User: An arginine on a helix of the target, a VRR-NUC domain-containing protein, faces a pair of aspartates on a nanobody. Here are the sequences.

Target: MEPLLYKKLLRACPKPKFHWQRHEDKLASGIADCSYASQKVCGWVELKTYDSWPRKAEDPMNFSDLQPEQRNWLVARGRACGRVYLLLQVKDDWLLLHWTSVRLLGSLTKRQLFIHARLSGKGPIDKVMADVLVEEA

Starting nanobody: QVQLQESGGGLVQAGGSLRLSCAASAASISNYNVGWYRQAPGKERAAAAAADIDGYTVAADSVKGRFTISRDNAKNTVYLQMNSLKPEDTAVYYCAARRVGYVGRMYWGQGTQVTVSS

This is the structural model for those sequences.
């Protein structure tokens, strides 16, 4: 669970324009951490936080706590509805990754992750996130 | 805001080649990561090739060795050289750019159709 990252996301995409639901009690395997509705569209966001990037730039980022069930769920939901993302925070960096990148996670370096990102930044999540999450996928 | 316009699409026989161009305006691409995405009928739009501001490139496994992204910052233009084309490469190809350094969102062109006949 990434409670601080969730709060950052909600600050960027606040109520009442966004309706957020957290999925903390996960009896169903692989469901994303949260879902949203805004401007008559719906979507899903998986949250992942890590303390550091790999020491060597050529080393892929390891997503050891992104389970196969979570990967499968994100891809299946994304194929069905399109608005499925993984929000990654590493130290002060944050990256919004589209579900079409999920099967690549674990084989991508920091540099490659930033190339694949739909949105990224440092520190607070920029309010432009609210626009990105409701745009056509 | 950068504006992107693709050209160079068309009909080509399998095994052939095409070169796509993406003219950028309203901003210099020198501070942008750039890419080519494609959307086949009934499929999602997915990355084919991309390059960062320093010229480091990535390509999808399905196009590695066949597609090469390049850019010419002086001409404010991004290219996709597509060789050894297959019918599976039939798609609308979109140019994309995202500014680096600060918060950057993705900007998209209108798309250009590539049709590879058998």

How do they meet?

Reply: Nanobody CDR2 lies against the target helix bearing that residue, Arg111, while CDR3 reaches a neighboring strand and a second helix. Numbering is sequential along each chain, not by an antibody scheme. All structures, and all verdicts on whether binding rises, falls or holds, are computed rather than measured.

User: What do the nanobody substitutions p.Arg98Lys and p.Gly104Ser do?

Reply: They are expected to help, and this mutant becomes the parent, the best design so far. In CDR3, Lys98 keeps arginine's hydrogen bond to the backbone of target Phe114 and rests against Ala117, though the bonds to Ala117 and Ser120 drop out. Gly104 only grazes the target strand, whereas Ser104 bonds backbone to backbone with its Ser120. Serine may steady the loop, but neither substitution is tested alone.

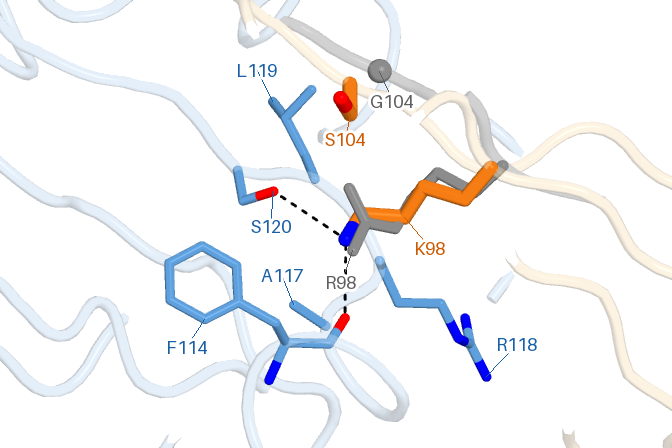
Old side chains are gray, new ones orange and target residues blue in this view of p.Arg98Lys and p.Gly104Ser beside Phe114, Ala117 and Ser120. Dashes in these pictures mark polar contacts in a single prediction; the text goes by what most predictions agree on, which may be fewer bonds.

User: What about p.Asp52Ser with p.Ser104Gly?

Reply: The predicted loss is large, with no reliable pose. Serine cannot reproduce the salt bridge from CDR2's Asp52 to target Arg111, and glycine may loosen the backbone pairing with target Ser120.

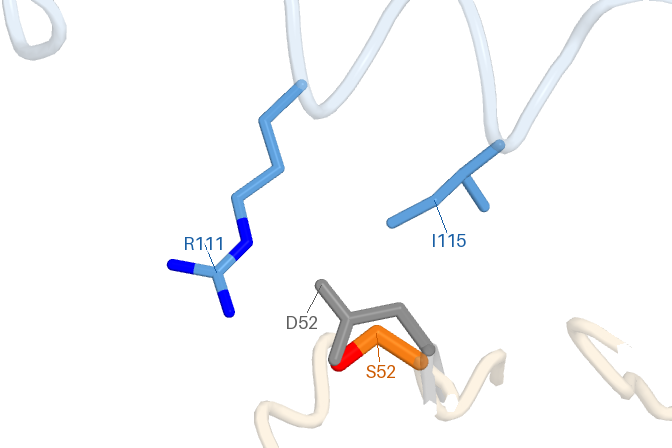
Here p.Asp52Ser is laid onto the parent's pose near target Arg111 and Ile115.

User: And p.Asp54Glu, p.Tyr56Glu and p.Arg105Lys?

Reply: The calculation strongly disfavors them and finds no convincing placement. In the parent, Asp54 pairs with target Arg111, and Arg105 with target Glu135. Both charges survive, but their reach or shape changes. Glu56 also replaces a ring covering target Arg111, Gln112 and Ile115, plausibly the harshest change.

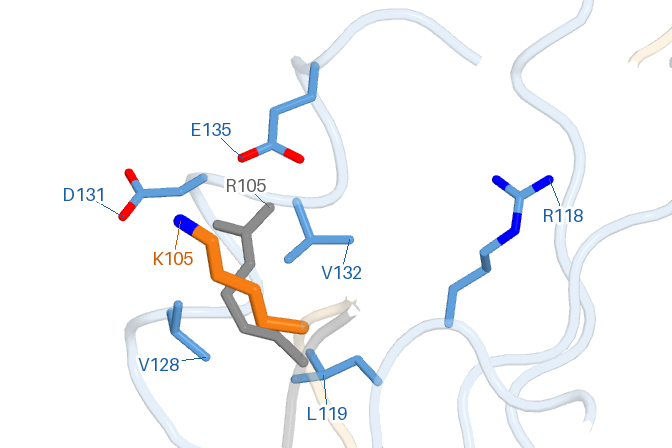
The p.Arg105Lys substitution appears on the parent's pose by target Val128, Val132 and Glu135.

User: How do p.Tyr56Trp, p.Val58Thr and p.Tyr102Pro fare?

Reply: They bring a predicted gain and carry forward. Trp56 covers the same three helix residues with a broader ring, giving up tyrosine's hydrogen bond to target Gln112. Thr58 only brushes Gln112, where valine packs against both it and Ile115. In CDR3, a scarcely engaged tyrosine gives way to Pro102, whose backbone bonds to that of target Lys122, perhaps because proline stiffens the loop.

Elsewhere, nanobody Tyr37 and Met106 engage target His116 and Arg105 reaches target Leu119, while Asp52 leaves Ile115. The credit belongs to the trio.

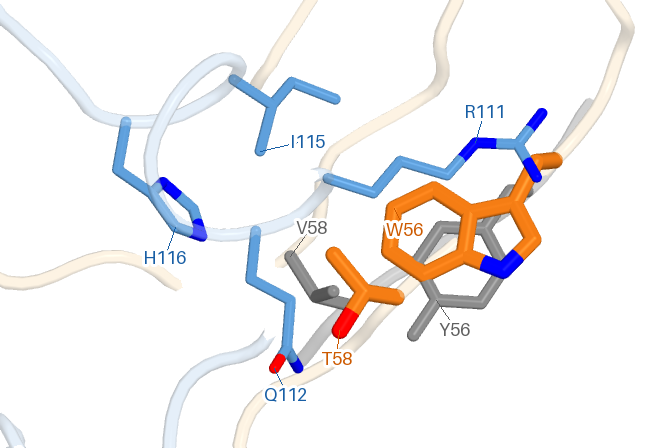
Target Arg111, Gln112, Ile115 and His116 are drawn with p.Tyr56Trp and p.Val58Thr.

User: What happens with p.Thr58Gly, p.Lys98Arg and p.Val103Ala?

Reply: They are expected to hurt badly, and the pose becomes uncertain. Alanine trims the side chain resting on target Asp126, and glycine may make CDR2 floppier. Arg98 is accommodated in the starting design, so it is hard to blame alone.

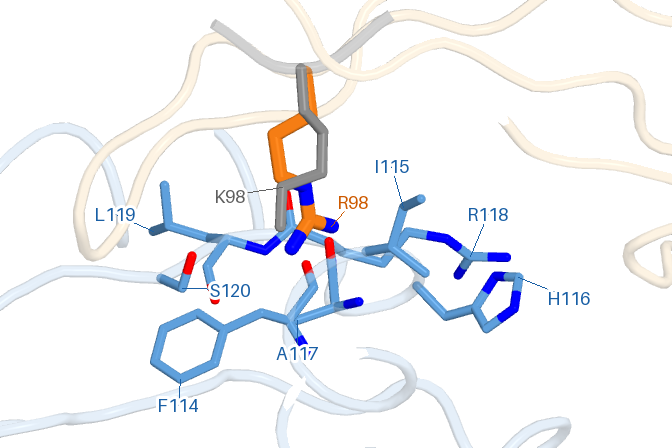
On the parent's pose, p.Lys98Arg sits near target Phe114, Ala117 and Ser120.

User: And p.Trp56Leu, p.Thr58Phe and p.Ser104Lys?

Reply: This mutant is heavily disfavored by the calculation, with no dependable pose. Leucine offers the target helix less surface than tryptophan, while phenylalanine and lysine add bulk near target Gln112 and Ser120. Any of these could be responsible.

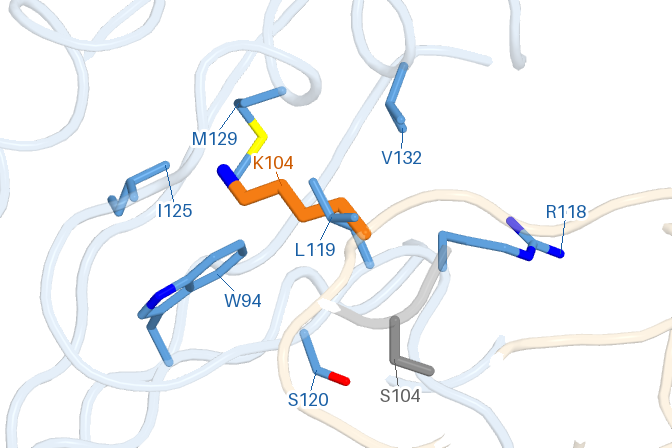
The view places p.Ser104Lys on the parent's pose near target Arg118, Leu119 and Ser120.

User: What does p.Asp52Phe do alone?

Reply: It gives a large predicted loss, leaving no trustworthy pose. A bulky, neutral ring replaces a carboxylate paired with target Arg111. The position evidently matters, though lost charge and crowding cannot be separated.

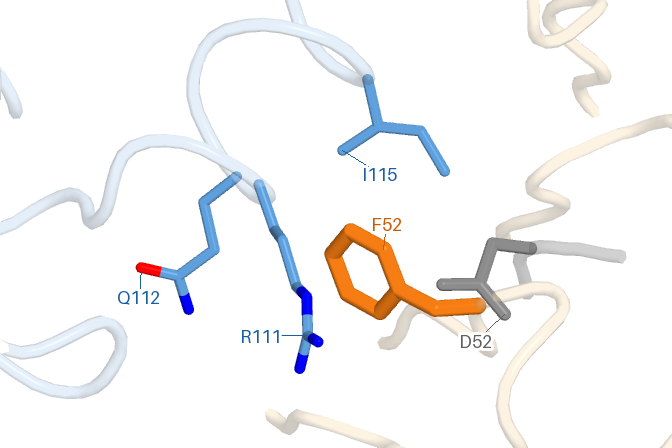
Target Arg111, Gln112 and Ile115 are shown with p.Asp52Phe.

User: How about p.Pro102Leu with p.Val103Lys?

Reply: The pair is expected to hurt severely, and no clear pose emerges. Leucine lacks the constraint that may position the backbone against target Lys122. Lysine could in principle pair with target Asp126, where valine rests, but no such benefit shows.

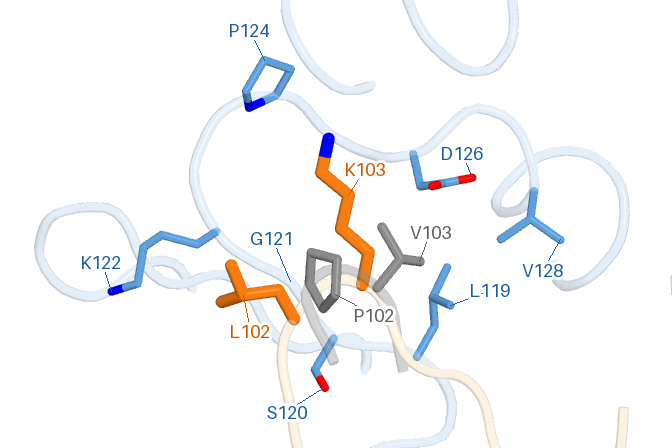
Both p.Pro102Leu and p.Val103Lys appear near target Lys122 and Asp126.

User: And p.Asn33Trp?

Reply: The calculation strongly disfavors it and cannot place the nanobody reliably. Asn33 in CDR1 already lies against target Ile115, so tryptophan probably lacks room.

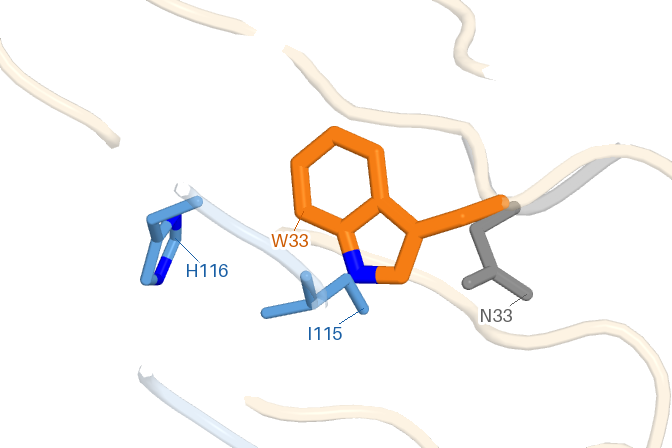
Laid onto the parent's pose, p.Asn33Trp faces target Ile115 and His116.

User: What of p.Asp54Asn with p.Lys98Ser?

Reply: A steep loss is predicted, without a credible pose. Asparagine keeps aspartate's shape but not its charge for target Arg111. Serine is probably too short for the hydrogen bonds that Lys98 makes in this parent, to target Ser120 and the Phe114 backbone.

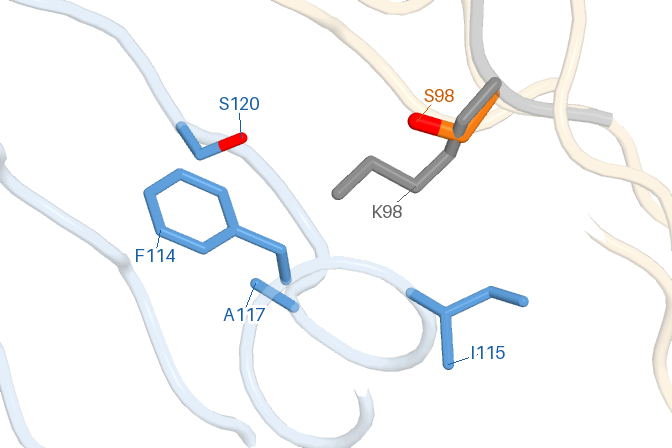
Here p.Lys98Ser is set on the parent's pose by target Phe114, Ala117 and Ser120.

User: And p.Asp52Asn, p.Thr58Val and p.Ser104Asp?

Reply: They are expected to hurt greatly, leaving the pose unresolved. Asn52 cannot form the salt bridge to target Arg111, and Asp104 brings a charge close to the backbone pairing with target Ser120. Valine at 58, present in earlier parents, is a weaker suspect.

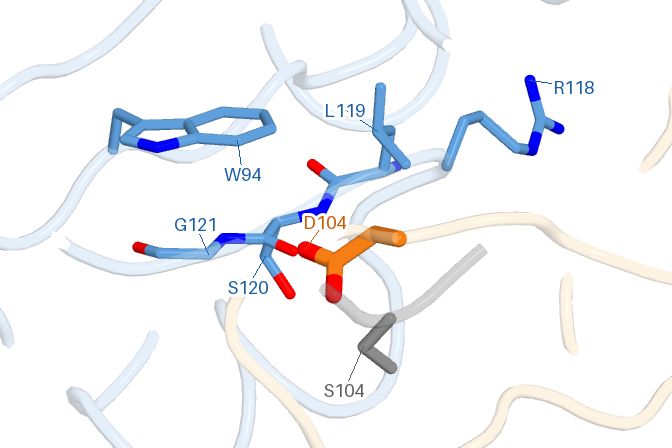
The parent's pose holds p.Ser104Asp beside target Arg118, Leu119 and Ser120.

User: What about p.Asp54Phe with p.Arg105Phe?

Reply: The predicted loss is severe, and no pose is convincing. Phenylalanine might suit target Leu119 and Val132, which Arg105 lies against, but this mutant gives up salt bridges to both target Arg111 and Glu135.

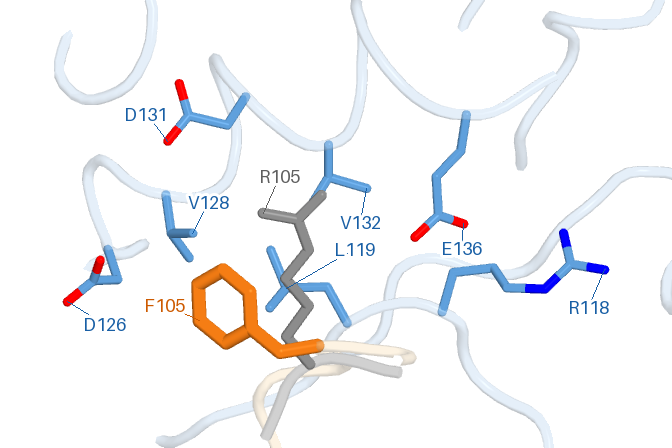
Target Leu119, Val132 and Glu136 flank p.Arg105Phe on the parent's pose.

User: And p.Asn33Pro with p.Asp52Ser?

Reply: The calculation disfavors them sharply, again without a firm pose. The bridge from position 52 to target Arg111 is removed, and proline may distort CDR1 beside target Ile115.

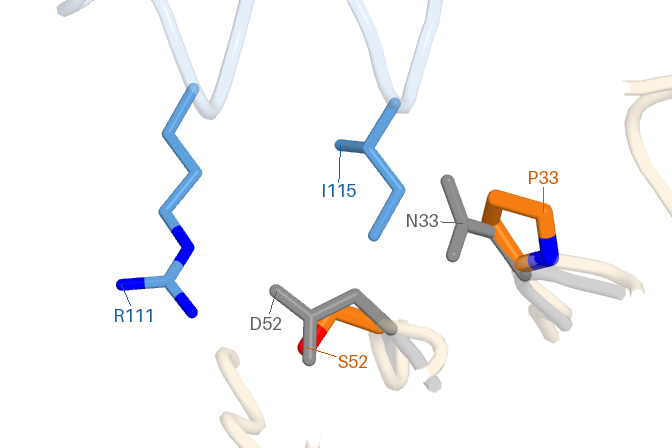
Both p.Asn33Pro and p.Asp52Ser are laid onto the parent's pose near target Arg111 and Ile115.

User: How do p.Ser28Asn and p.Ile53Thr fare?

Reply: They are favored by the calculation and join the parent. Neither position, in CDR1 and CDR2 respectively, touches the target consistently before or after, so the contacts do not explain the result.

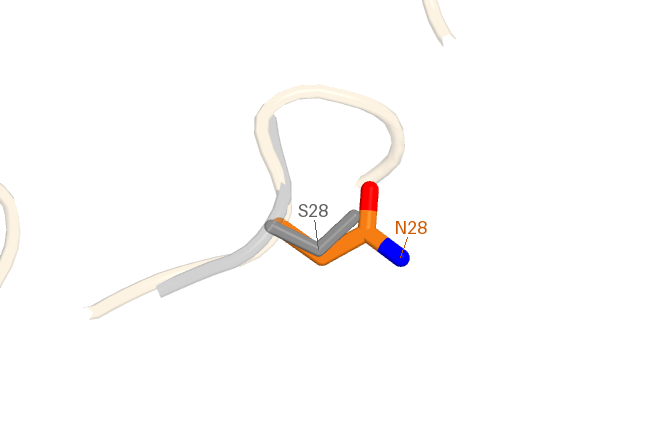
The p.Ser28Asn substitution is shown with no target residue close enough to draw.

User: What does p.Asn33Ser do?

Reply: It is expected to help and is kept. Serine only skims target Ile115, where asparagine packs against it, and nanobody Asp52 regains its contact with that isoleucine. A smaller side chain may let CDR2 settle closer, consistent with the predicted loss for tryptophan.

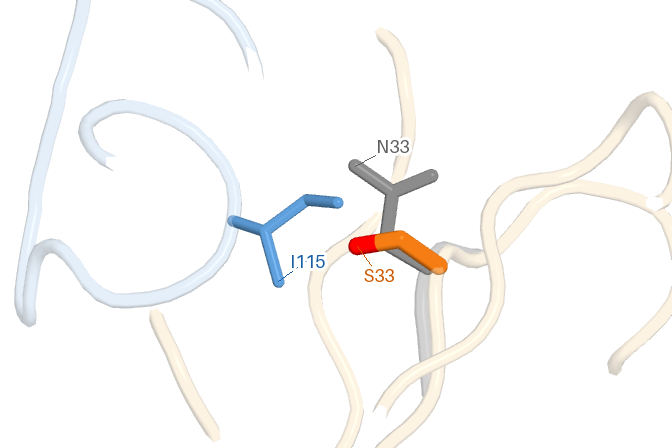
Target Ile115 is drawn beside p.Asn33Ser.

User: And p.Ser33Pro with p.Asp52Gln?

Reply: They bring a large predicted loss and no reliable placement. Glutamine is longer than aspartate and offers target Arg111 no charge. Proline at 33 again accompanies a change at 52, so its own effect is unknown.

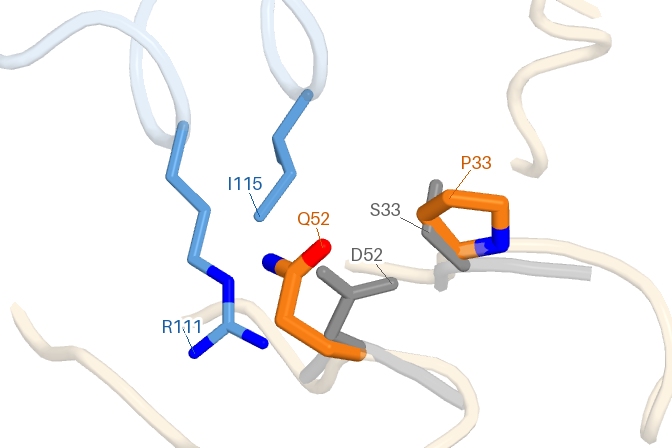
The parent's pose carries p.Ser33Pro and p.Asp52Gln near target Arg111 and Ile115.

User: What about p.Asp52Ala with p.Thr58Val?

Reply: These are expected to hurt considerably, although a pose is still predicted. Ala52 hardly reaches target Arg111, losing the salt bridge and the packing on Ile115. Thr58 hydrogen-bonds to target Gln112 in this parent, and valine, lacking the hydroxyl, merely grazes it.

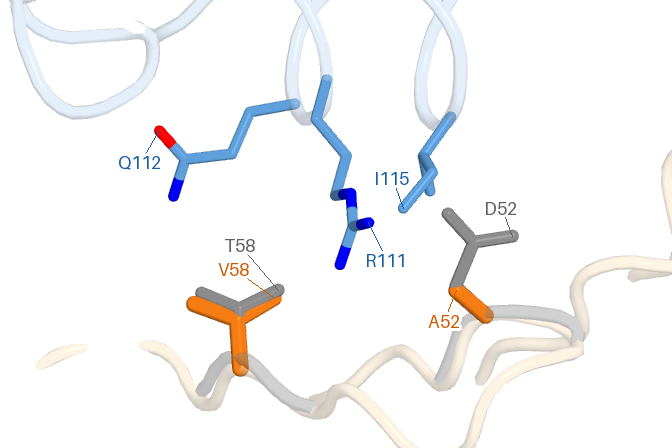
Target Arg111, Gln112 and Ile115 accompany p.Asp52Ala and p.Thr58Val.

User: Which design comes out best?

Reply: The one combining p.Ser28Asn, p.Asn33Ser, p.Ile53Thr, p.Tyr56Trp, p.Val58Thr, p.Arg98Lys, p.Tyr102Pro and p.Gly104Ser. It has a confidently modelled interface and a large predicted gain over the start.

Final nanobody: QVQLQESGGGLVQAGGSLRLSCAASAANISNYSVGWYRQAPGKERAAAAAADTDGWTTAADSVKGRFTISRDNAKNTVYLQMNSLKPEDTAVYYCAAKRVGPVSRMYWGQGTQVTVSS

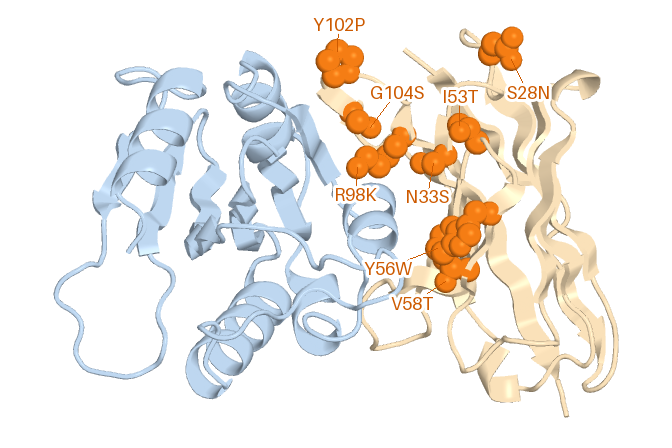
The whole complex shows the target in pale blue, the nanobody in pale orange and the changed side chains as orange spheres.

User: So what does this target want from a binder?

Reply: The predictions favor aspartates at nanobody positions 52 and 54 facing target Arg111. Around that helix they favor a broad aromatic at 56, a hydroxyl at 58 for target Gln112, and a small residue at 33 beside target Ile115.

In CDR3, they favor Lys98 bonding to the backbone of target Phe114 and Ala117, with Pro102, Ser104 and Met106 pairing backbones with target Lys122, Ser120 and Arg118. Val103 rests on target Asp126, and Arg105 supplies a long, positive side chain for target Glu135 and Glu136. The framework adds Tyr37 against target His116, Glu44 against target Arg79, Trp99 and Thr100, and Trp108 against target Arg118.

The clearest things to avoid are bulk at 33 and replacing Asp52, since every mutant lacking it shows a large predicted loss. Changing Asp54 or Arg105, shrinking Trp56 and adding charge at 103 or 104 are also disfavored, though that evidence comes only from combined substitutions.